The target is a bacterial DUF1330 domain-containing protein: MTAYAILQADITDLDRYESYKPLAAASVAEYGGSYLLRGGDVVSLEGSPPRSRTVILEFESMDAAKRWYESASYSEARPIRQSASEGSLYLVEA

The starting design is a 72-residue helical minibinder: NDEEEREVEEYLAAFLKVLLRPLQRPGATPEEVARLIERIVRVIRQNFPPRTARRAVRRFLRRAERLIRASQ

Backbone model:
Amino acid sequence: MTAYAILQADITDLDRYESYKPLAAASVAEYGGSYLLRGGDVVSLEGSPPRSRTVILEFESMDAAKRWYESASYSEARPIRQSASEGSLYLVEA
Amino acid sequence: NDEEEREVEEYLAAFLKVLLRPLQRPGATPEEVARLIERIVRVIRQNFPPRTARRAVRRFLRRAERLIRASQ
Repeated sequence: MTAYAILQADITDLDRYESYKPLAAASVAEYGGSYLLRGGDVVSLEGSPPRSRTVILEFESMDAAKRWYESASYSEARPIRQSASEGSLYLVEA
Repeated sequence: NDEEEREVEEYLAAFLKVLLRPLQRPGATPEEVARLIERIVRVIRQNFPPRTARRAVRRFLRRAERLIRASQ
């Protein structure tokens, strides 16, 4: 089953977050992921205001998404994102 | 504007340097390398506006070709 990785974040250190992006992109390519949505404008319709940045990745399976997240490549990127933003990253199976 | 375009070019150069790293792994078959190149090209297109993405893909493919030739 196709799996999605959903990042919802507010950037707190823009310069540091920019250094995360290429490392993340390289890891996504390496593990066969694809960007469905990357940082487009957010329009709030109902409920609590959402975080300002959304990224959606698609992987062939939940196992593939987990391998990407746990990979050496993404593990290099992860602490940079975590220090430069506040939010959530989670996996959803289609 | 020239300042905005210069900033994009600097970011692109840094971005491409990181994207070339997966191609530097030893032992990959030609098929594995080709698949990885296709994935990287797709990611570039997803991370930049179309005009910038076309420029980035051309630069990436030239550098990738050089890396592949150097490894033979």

The site spans a target helix and the neighbouring strands. From binder helix 1, Phe15, Val18 and Leu19 cover a nonpolar patch formed by target Pro22, Leu23, Ala25 and Ala26. From binder helix 2, Val43 rests against target Ala25, Ala29 and Tyr35, while the binder's Arg39, Arg42, Gln46 and Asn47 make hydrogen bonds along the target from Glu30 to Arg38.

Every structure and binding outcome here comes from computation, with no experiment behind it. Each mutant is built on and compared with the baseline, the best design so far.

## Mutant 1: L36H+V43F

L36H+V43F is a far poorer predicted binder than the starting design. In the baseline, binder Leu36 only grazes target Ala29 and Glu30, whereas binder Val43 nestles against target Ala25, Ala29 and Tyr35. The mutant cannot be placed reliably on the target. A phenyl ring may be too bulky for the valine's space, although the histidine could also contribute.

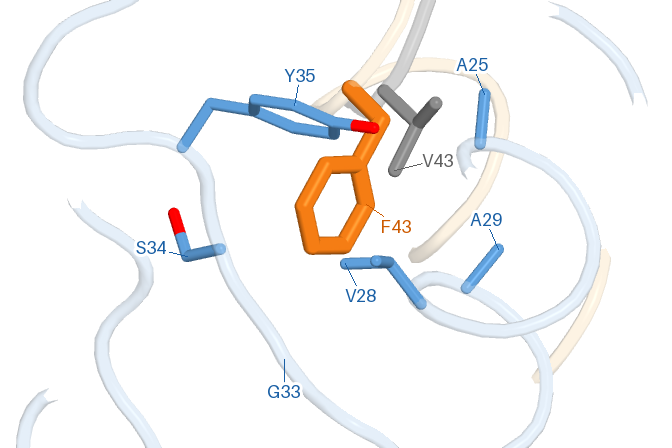
V43F overlaid on the earlier pose, with the old side chain gray, the new one orange, and target residues including Ala25, Ala29 and Tyr35 blue. Each close-up shows one of several predicted models, with close polar atoms joined by dashes; a bond that most other predictions lack is treated as absent in the text.

## Mutant 2: L19E+N47L

L19E+N47L is expected to reduce affinity sharply. Binder Leu19 ordinarily covers target Ala25 and Ala26, and binder Asn47 hydrogen-bonds to target Arg38. No dependable complex emerges after the change. Either replacement could be responsible: one brings a charge to a nonpolar patch, and the other removes an amide that suits arginine.

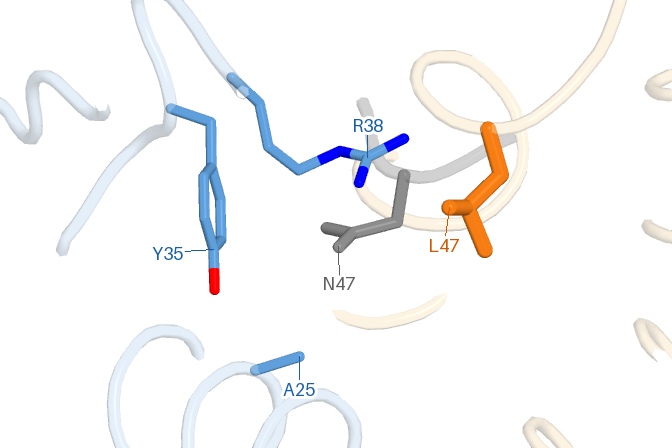
N47L superimposed on the earlier pose, near target Ala25, Tyr35 and Arg38.

## Mutant 3: Y11H+R21Y

With Y11H+R21Y, predicted binding is much poorer. On baseline helix 1, Tyr11 brushes target Glu18, Lys21 and Pro22, while the binder's Arg21 forms a salt bridge with target Glu76. Neutral tyrosine cannot preserve that charge pairing, which may matter, but the mutant's position is uncertain and the two effects cannot be separated.

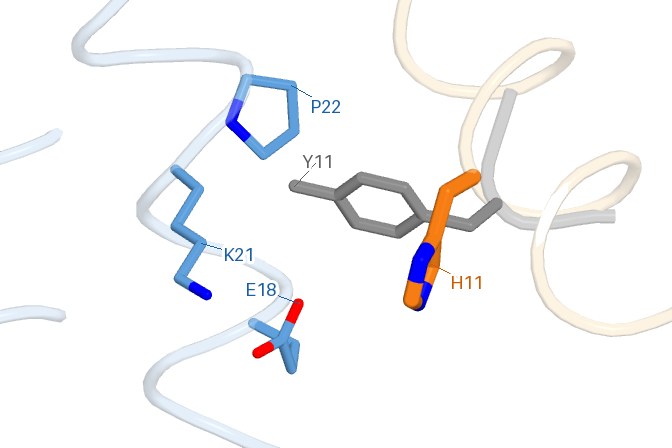
Y11H overlaid on the earlier pose, beside target Glu18, Lys21 and Pro22.

## Mutant 4: R39N

R39N is a far better predicted binder and becomes the baseline. Arg39, on binder helix 2, lies against target Ala29 and Gly32 and hydrogen-bonds to the backbone of target Glu30. Asparagine instead touches target Ala29 and bonds to that residue's backbone. Elsewhere, binder Tyr11 gains a hydrogen bond to target Glu18. A short amide plausibly satisfies the exposed backbone while giving up less freedom of motion than a long arginine.

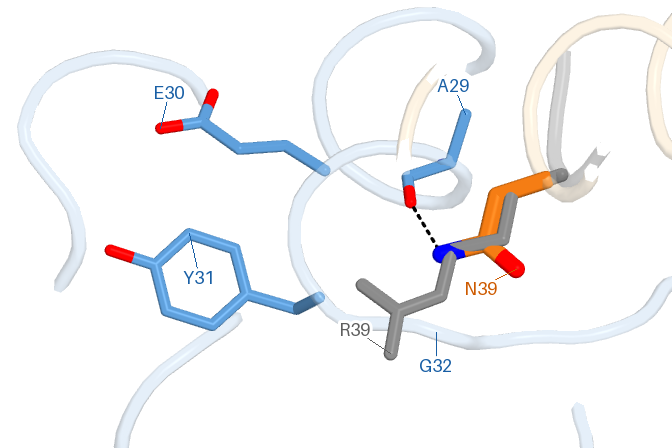
R39N beside target Ala29, Glu30, Tyr31 and Gly32.

## Mutant 5: A14E+P49D

A14E+P49D is a poorer predicted binder than the new baseline. Neither binder position, 14 in helix 1 or 49 in a loop, keeps steady contact with the target before or after. The bond from binder Tyr11 to target Glu18 disappears, but the contacts offer no firm explanation.

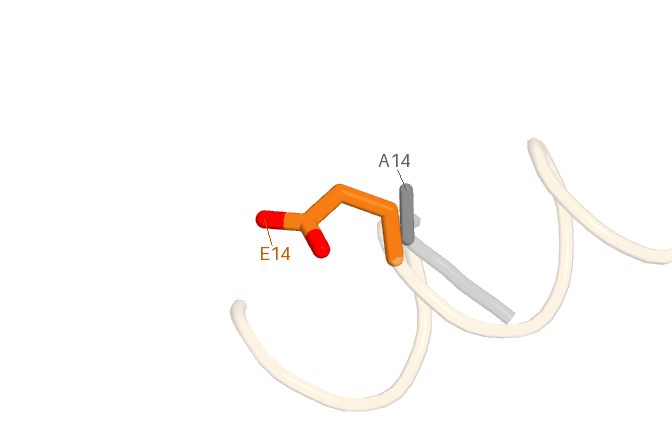
A14E, with no target residue near enough to draw.

## Mutant 6: E10A+A14E

E10A+A14E leaves predicted affinity about the same and is not kept. Old and new side chains at these helix 1 positions all lack a lasting target partner. Binder Tyr11 again loses its bond to target Glu18, so that bond seems dispensable. The shared A14E also points to P49D as the trouble in the previous mutant, unless E10A compensates here.

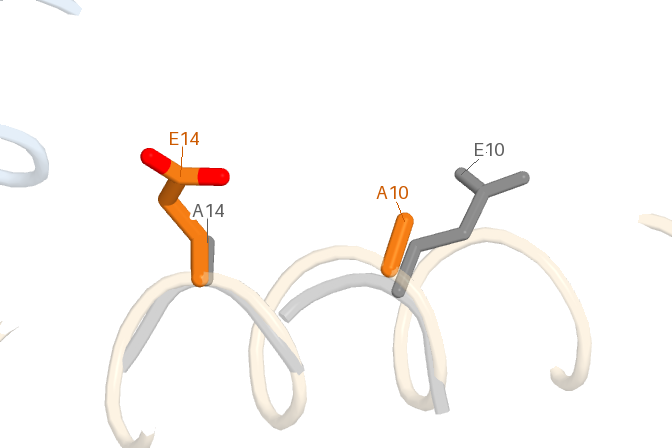
E10A+A14E, with no target residue within drawing range.

## Mutant 7: R42E+V43F

R42E+V43F is expected to reduce affinity greatly. Binder Arg42 donates hydrogen bonds to the backbone of target Gly32 and Gly33, something a glutamate side chain cannot do. As in the first mutant, Phe43 accompanies a binder with no reliable placement. Crowding at position 43 grows more plausible, although neither mutant isolates it.

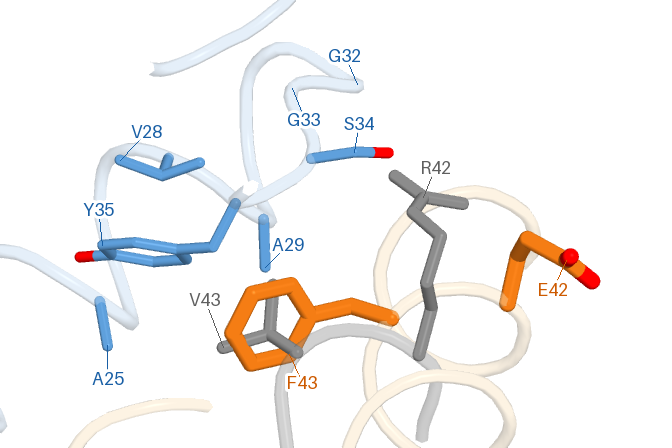
R42E+V43F with target residues including Ala29, Gly32, Gly33 and Tyr35.

## Mutant 8: F15D+L36Y

F15D+L36Y gives a much poorer predicted binder. Binder Phe15 spans target Pro22 and Ala25, but aspartate reaches only the proline. The new Tyr36 settles against target Ala29 and Glu30, target Ser34 trades its hydrogen bond with binder Gln46 for one with binder Arg42, and binder Tyr11 releases target Glu18. Placing a charge on the nonpolar patch may cost more than any added packing repays.

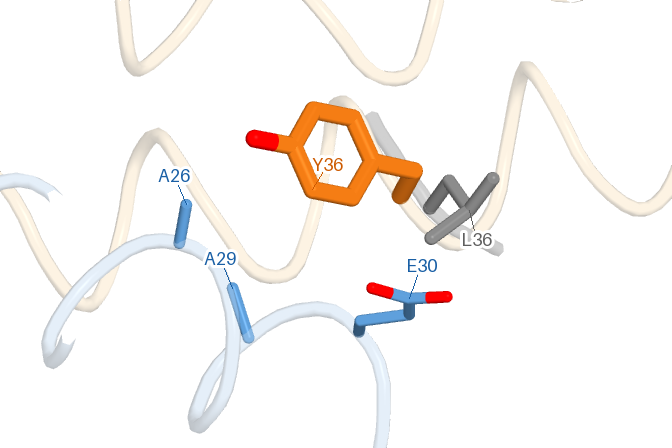
L36Y next to target Ala26, Ala29 and Glu30.

## Mutant 9: N39L

A large reduction in affinity is expected from N39L. Leucine is close to asparagine in size, but its side chain cannot hydrogen-bond to the backbone of target Ala29, and the mutant finds no convincing bound arrangement. Since both arginine and asparagine bond to the target backbone from here, the position appears to need a hydrogen-bond donor.

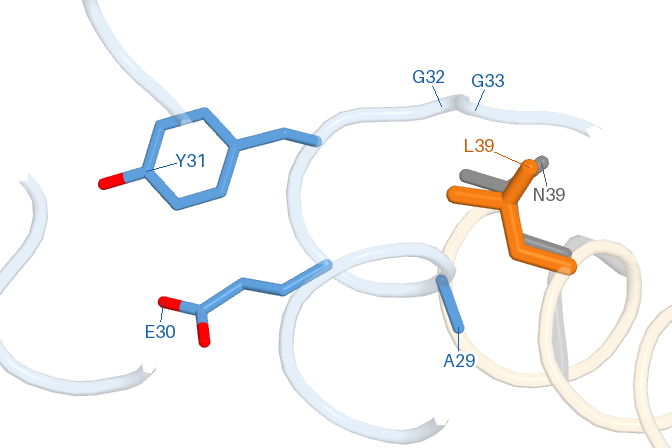
N39L superimposed on the earlier pose, along target Ala29 to Gly33.

## Mutant 10: E65A

E65A is a far poorer predicted binder. Position 65 lies on binder helix 3, where neither glutamate nor alanine steadily engages the target. Elsewhere, binder Ile40 loses its packing against target Ala29. An indirect effect on the helical bundle is possible, but direct contacts do not explain so large a change.

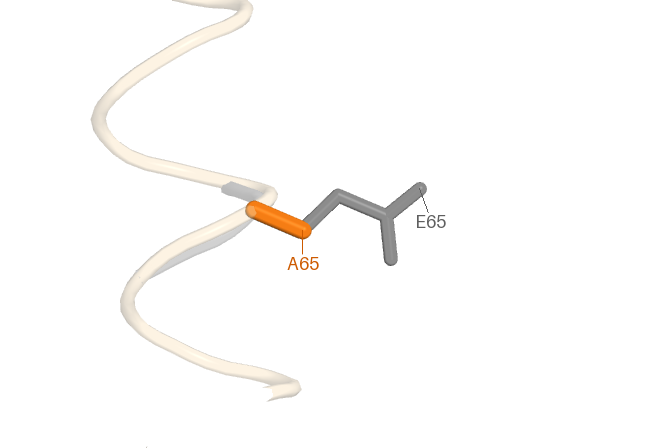
E65A, with no target residue close enough to show.

## Mutant 11: Q46V

Q46V is expected to reduce affinity substantially. Gln46, on binder helix 2, lies along the target strand and hydrogen-bonds to its Ser34 and to the backbone of its Tyr35. Valine touches target Tyr35 and Arg38 but makes neither bond. Binder Asn47 also loses its backbone bond to target Arg38, while binder Pro22 gains contact with target Glu30. Nonpolar packing seems a weak substitute for an amide that can reach the strand's polar groups.

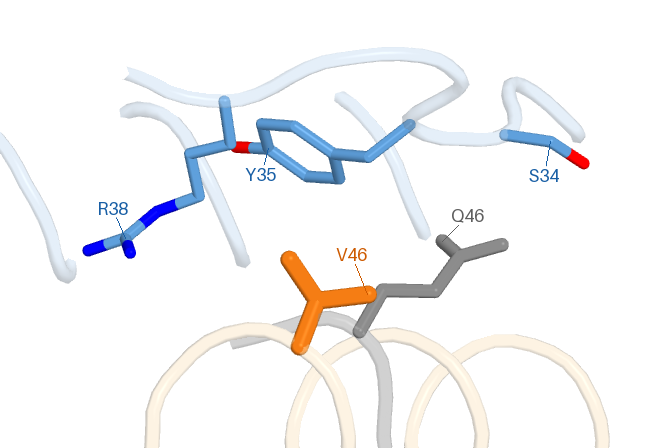
Q46V facing target Ser34, Tyr35 and Arg38.

## Mutant 12: N47E

N47E makes a much poorer predicted binder. Binder Asn47 rests against target Arg38 and hydrogen-bonds to it through both side chain and backbone. Glutamate exchanges all this for a salt bridge. Binder Gln46 also stops packing against target Ser34, and binder Tyr11 loses its bond to target Glu18. Opposite charges attract, but the close fit of the neutral amide appears to be worth more here.

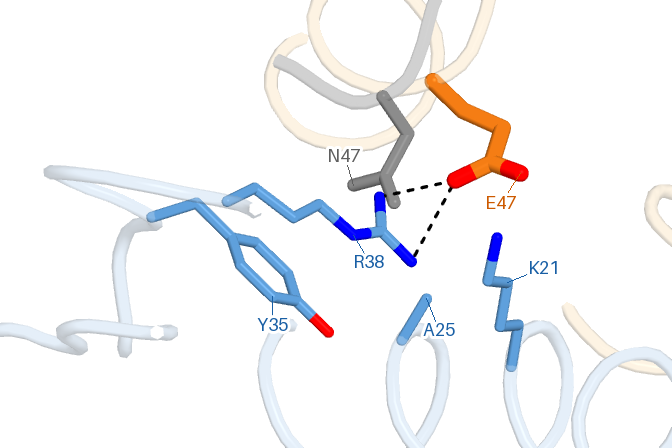
N47E among target Lys21, Ala25, Tyr35 and Arg38.

## Mutant 13: Y11D+F15T

Y11D+F15T is expected to reduce affinity. Where binder Tyr11 offers target Glu18 a hydrogen bond, aspartate presents a like charge. One helical turn along, binder Thr15 keeps the phenylalanine's contact with target Pro22 but misses target Ala25. Repulsion and thinner packing are both reasonable causes.

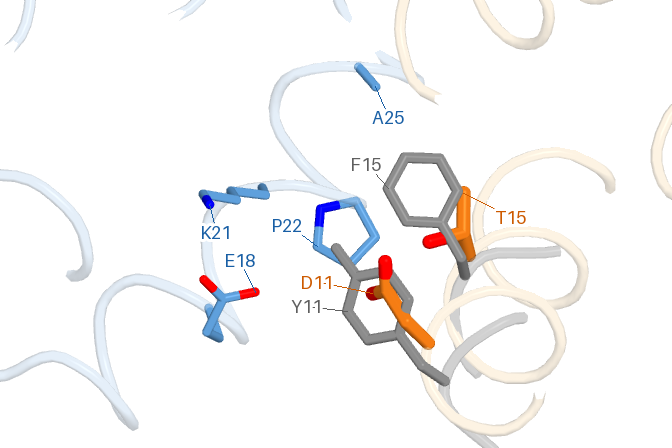
Y11D+F15T opposite target Glu18, Lys21, Pro22 and Ala25.

## Mutant 14: F15H+N47F

Predicted binding is far poorer for F15H+N47F. Binder His15 touches target Pro22 but no longer Ala25. Binder Phe47 spreads over target Lys21, Ala25 and Arg38, keeping the backbone bond to the arginine while losing the side-chain one. The broader packing at 47 evidently does not rescue the pair, and either replacement may be at fault.

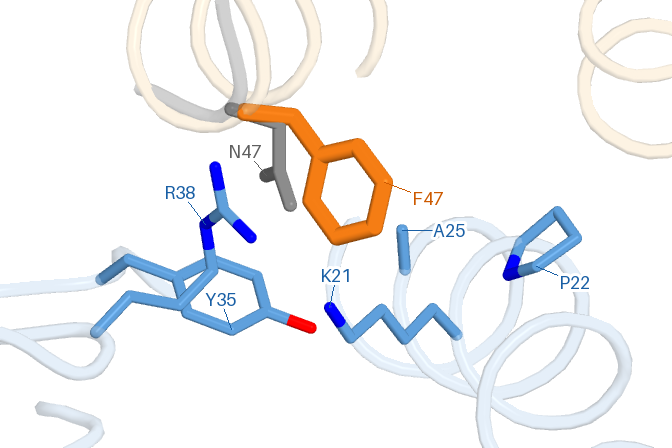
N47F with target residues including Lys21, Ala25 and Arg38.

## Mutant 15: F15N

F15N alone is expected to reduce affinity sharply. Asparagine stays against target Pro22 but gives up target Ala25, and the bond between binder Tyr11 and target Glu18 is lost. This mutant isolates position 15, and suggests that a small polar group cannot cover the target's nonpolar helix face as a phenyl ring does.

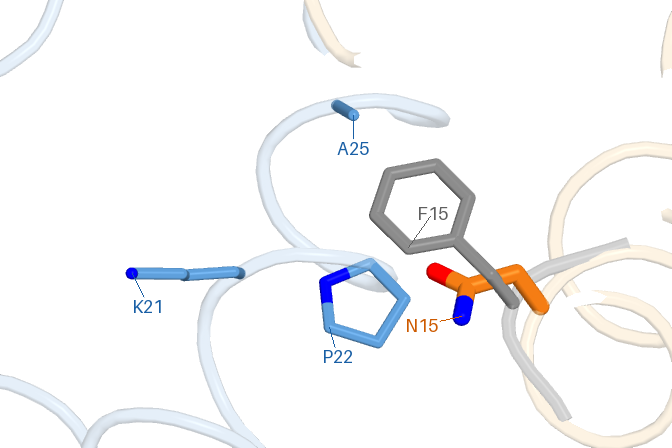
F15N near target Lys21, Pro22 and Ala25.

## Mutant 16: F15I+R25K

F15I+R25K is a much poorer predicted binder. Both replacements preserve chemical class, yet neither new side chain holds on to the target. Binder position 15 leaves target Pro22 and Ala25, and binder loop position 25 loses its packing and salt bridge with target Glu30. Binder Val18 picks up target Ala26, while binder Tyr11 drops its bond to target Glu18. Shape and reach probably matter as well as hydrophobicity and charge.

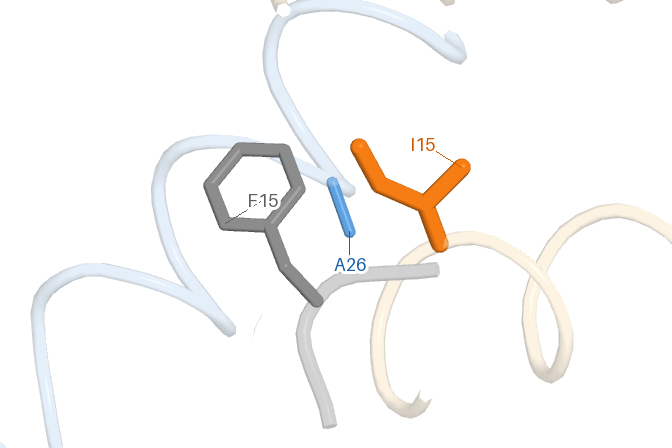
F15I near target Ala26, with the old binder overlaid on the new pose.

## Mutant 17: N39Y+R42L

For N39Y+R42L, a steep reduction in affinity is predicted. Binder Asn39 and Arg42 normally bond to the target backbone at Ala29, Gly32 and Gly33; the mutant has no trustworthy placement. Leucine lacks a side-chain donor, and tyrosine carries its hydroxyl beyond a bulky ring, so neither seems suited to this turn in the target.

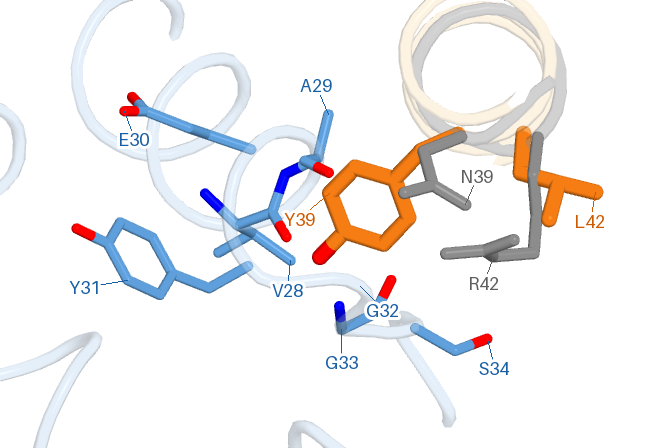
N39Y+R42L overlaid on the earlier pose, along target Val28 to Ser34.

## Mutant 18: F15L

F15L is a far poorer predicted binder. Leucine retains target Pro22 but loses target Ala25, and the surrounding contacts shift. Binder Tyr11 swaps its bond to target Glu18 for packing against target Lys21 and Pro22, binder Val18 moves from target Pro22 to Ala26, and binder Ile40 leaves target Ala29. Hydrophobicity alone thus appears insufficient: every replacement tried for binder Phe15 forfeits the contact with target Ala25.

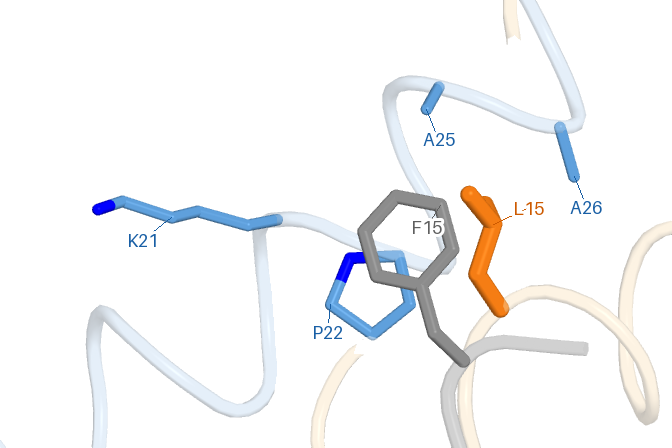
F15L beside target Lys21, Pro22, Ala25 and Ala26.

## Mutant 19: K17R+L23V

K17R+L23V is expected to enhance affinity and is carried forward. On binder helix 1, Lys17 has no steady partner, whereas arginine forms a salt bridge with target Glu76. Binder position 23 makes no lasting contact either way. Binder Tyr11 now leans on target Lys21 and Pro22 instead of bonding to target Glu18, binder Phe15 and Val18 leave that proline, and binder Glu7 approaches the like-charged target Glu18. The salt bridge is the most visible explanation, but L23V may help by adjusting how the helix sits.

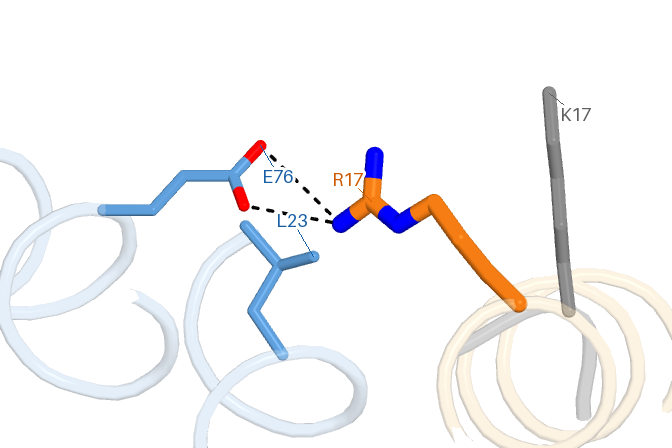
K17R near target Leu23 and Glu76, with the old binder overlaid on the new pose.

## The final design and what the predictions favor

The best design overall carries K17R+L23V+R39N and is a far better predicted binder than the start, with a confidently modelled interface.

Its sequence is: NDEEEREVEEYLAAFLRVLLRPVQRPGATPEEVARLIENIVRVIRQNFPPRTARRAVRRFLRRAERLIRASQ

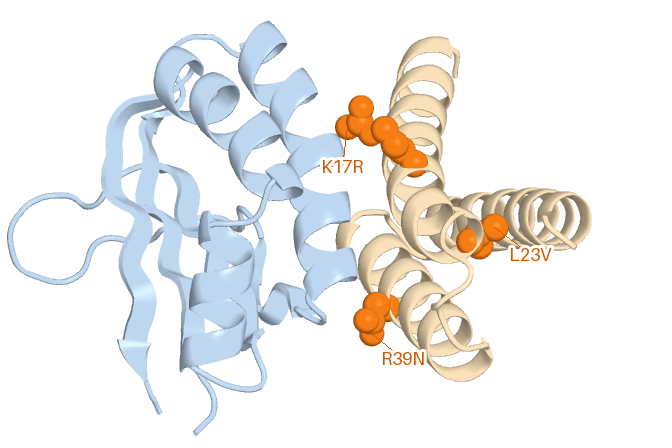
The whole final complex, with the target pale blue, the binder pale orange, and side chains that differ from the start as orange spheres.

The predictions favor a closely fitted nonpolar center. Binder Phe15 covers target Ala25 and Ala26 in the final complex, flanked by the binder's Tyr11 and Val18, and even leucine is a poor stand-in for its ring. A compact valine at binder position 43 fits against target Ala25, Ala29 and Tyr35, though the evidence against more bulk comes only from paired replacements.

Beside that center, they favor neutral amides of the appropriate length on the binder: Asn39 for the backbone of target Ala29, Gln46 for target Ser34 and Tyr35, and Asn47 for target Arg38. Single replacements support each choice. Binder arginines complete the final interface, with less direct evidence: Arg42 meets the backbone of target Gly32 and Gly33, Arg17 pairs with target Glu76, and Arg21 now pairs with target Glu30.

The predictions disfavor smaller or polar side chains at binder position 15, nonpolar substitutes for the amides at 39 and 46, and glutamate at 47 despite its salt bridge. They also favor keeping binder Glu65, even though it makes no steady contact with the target.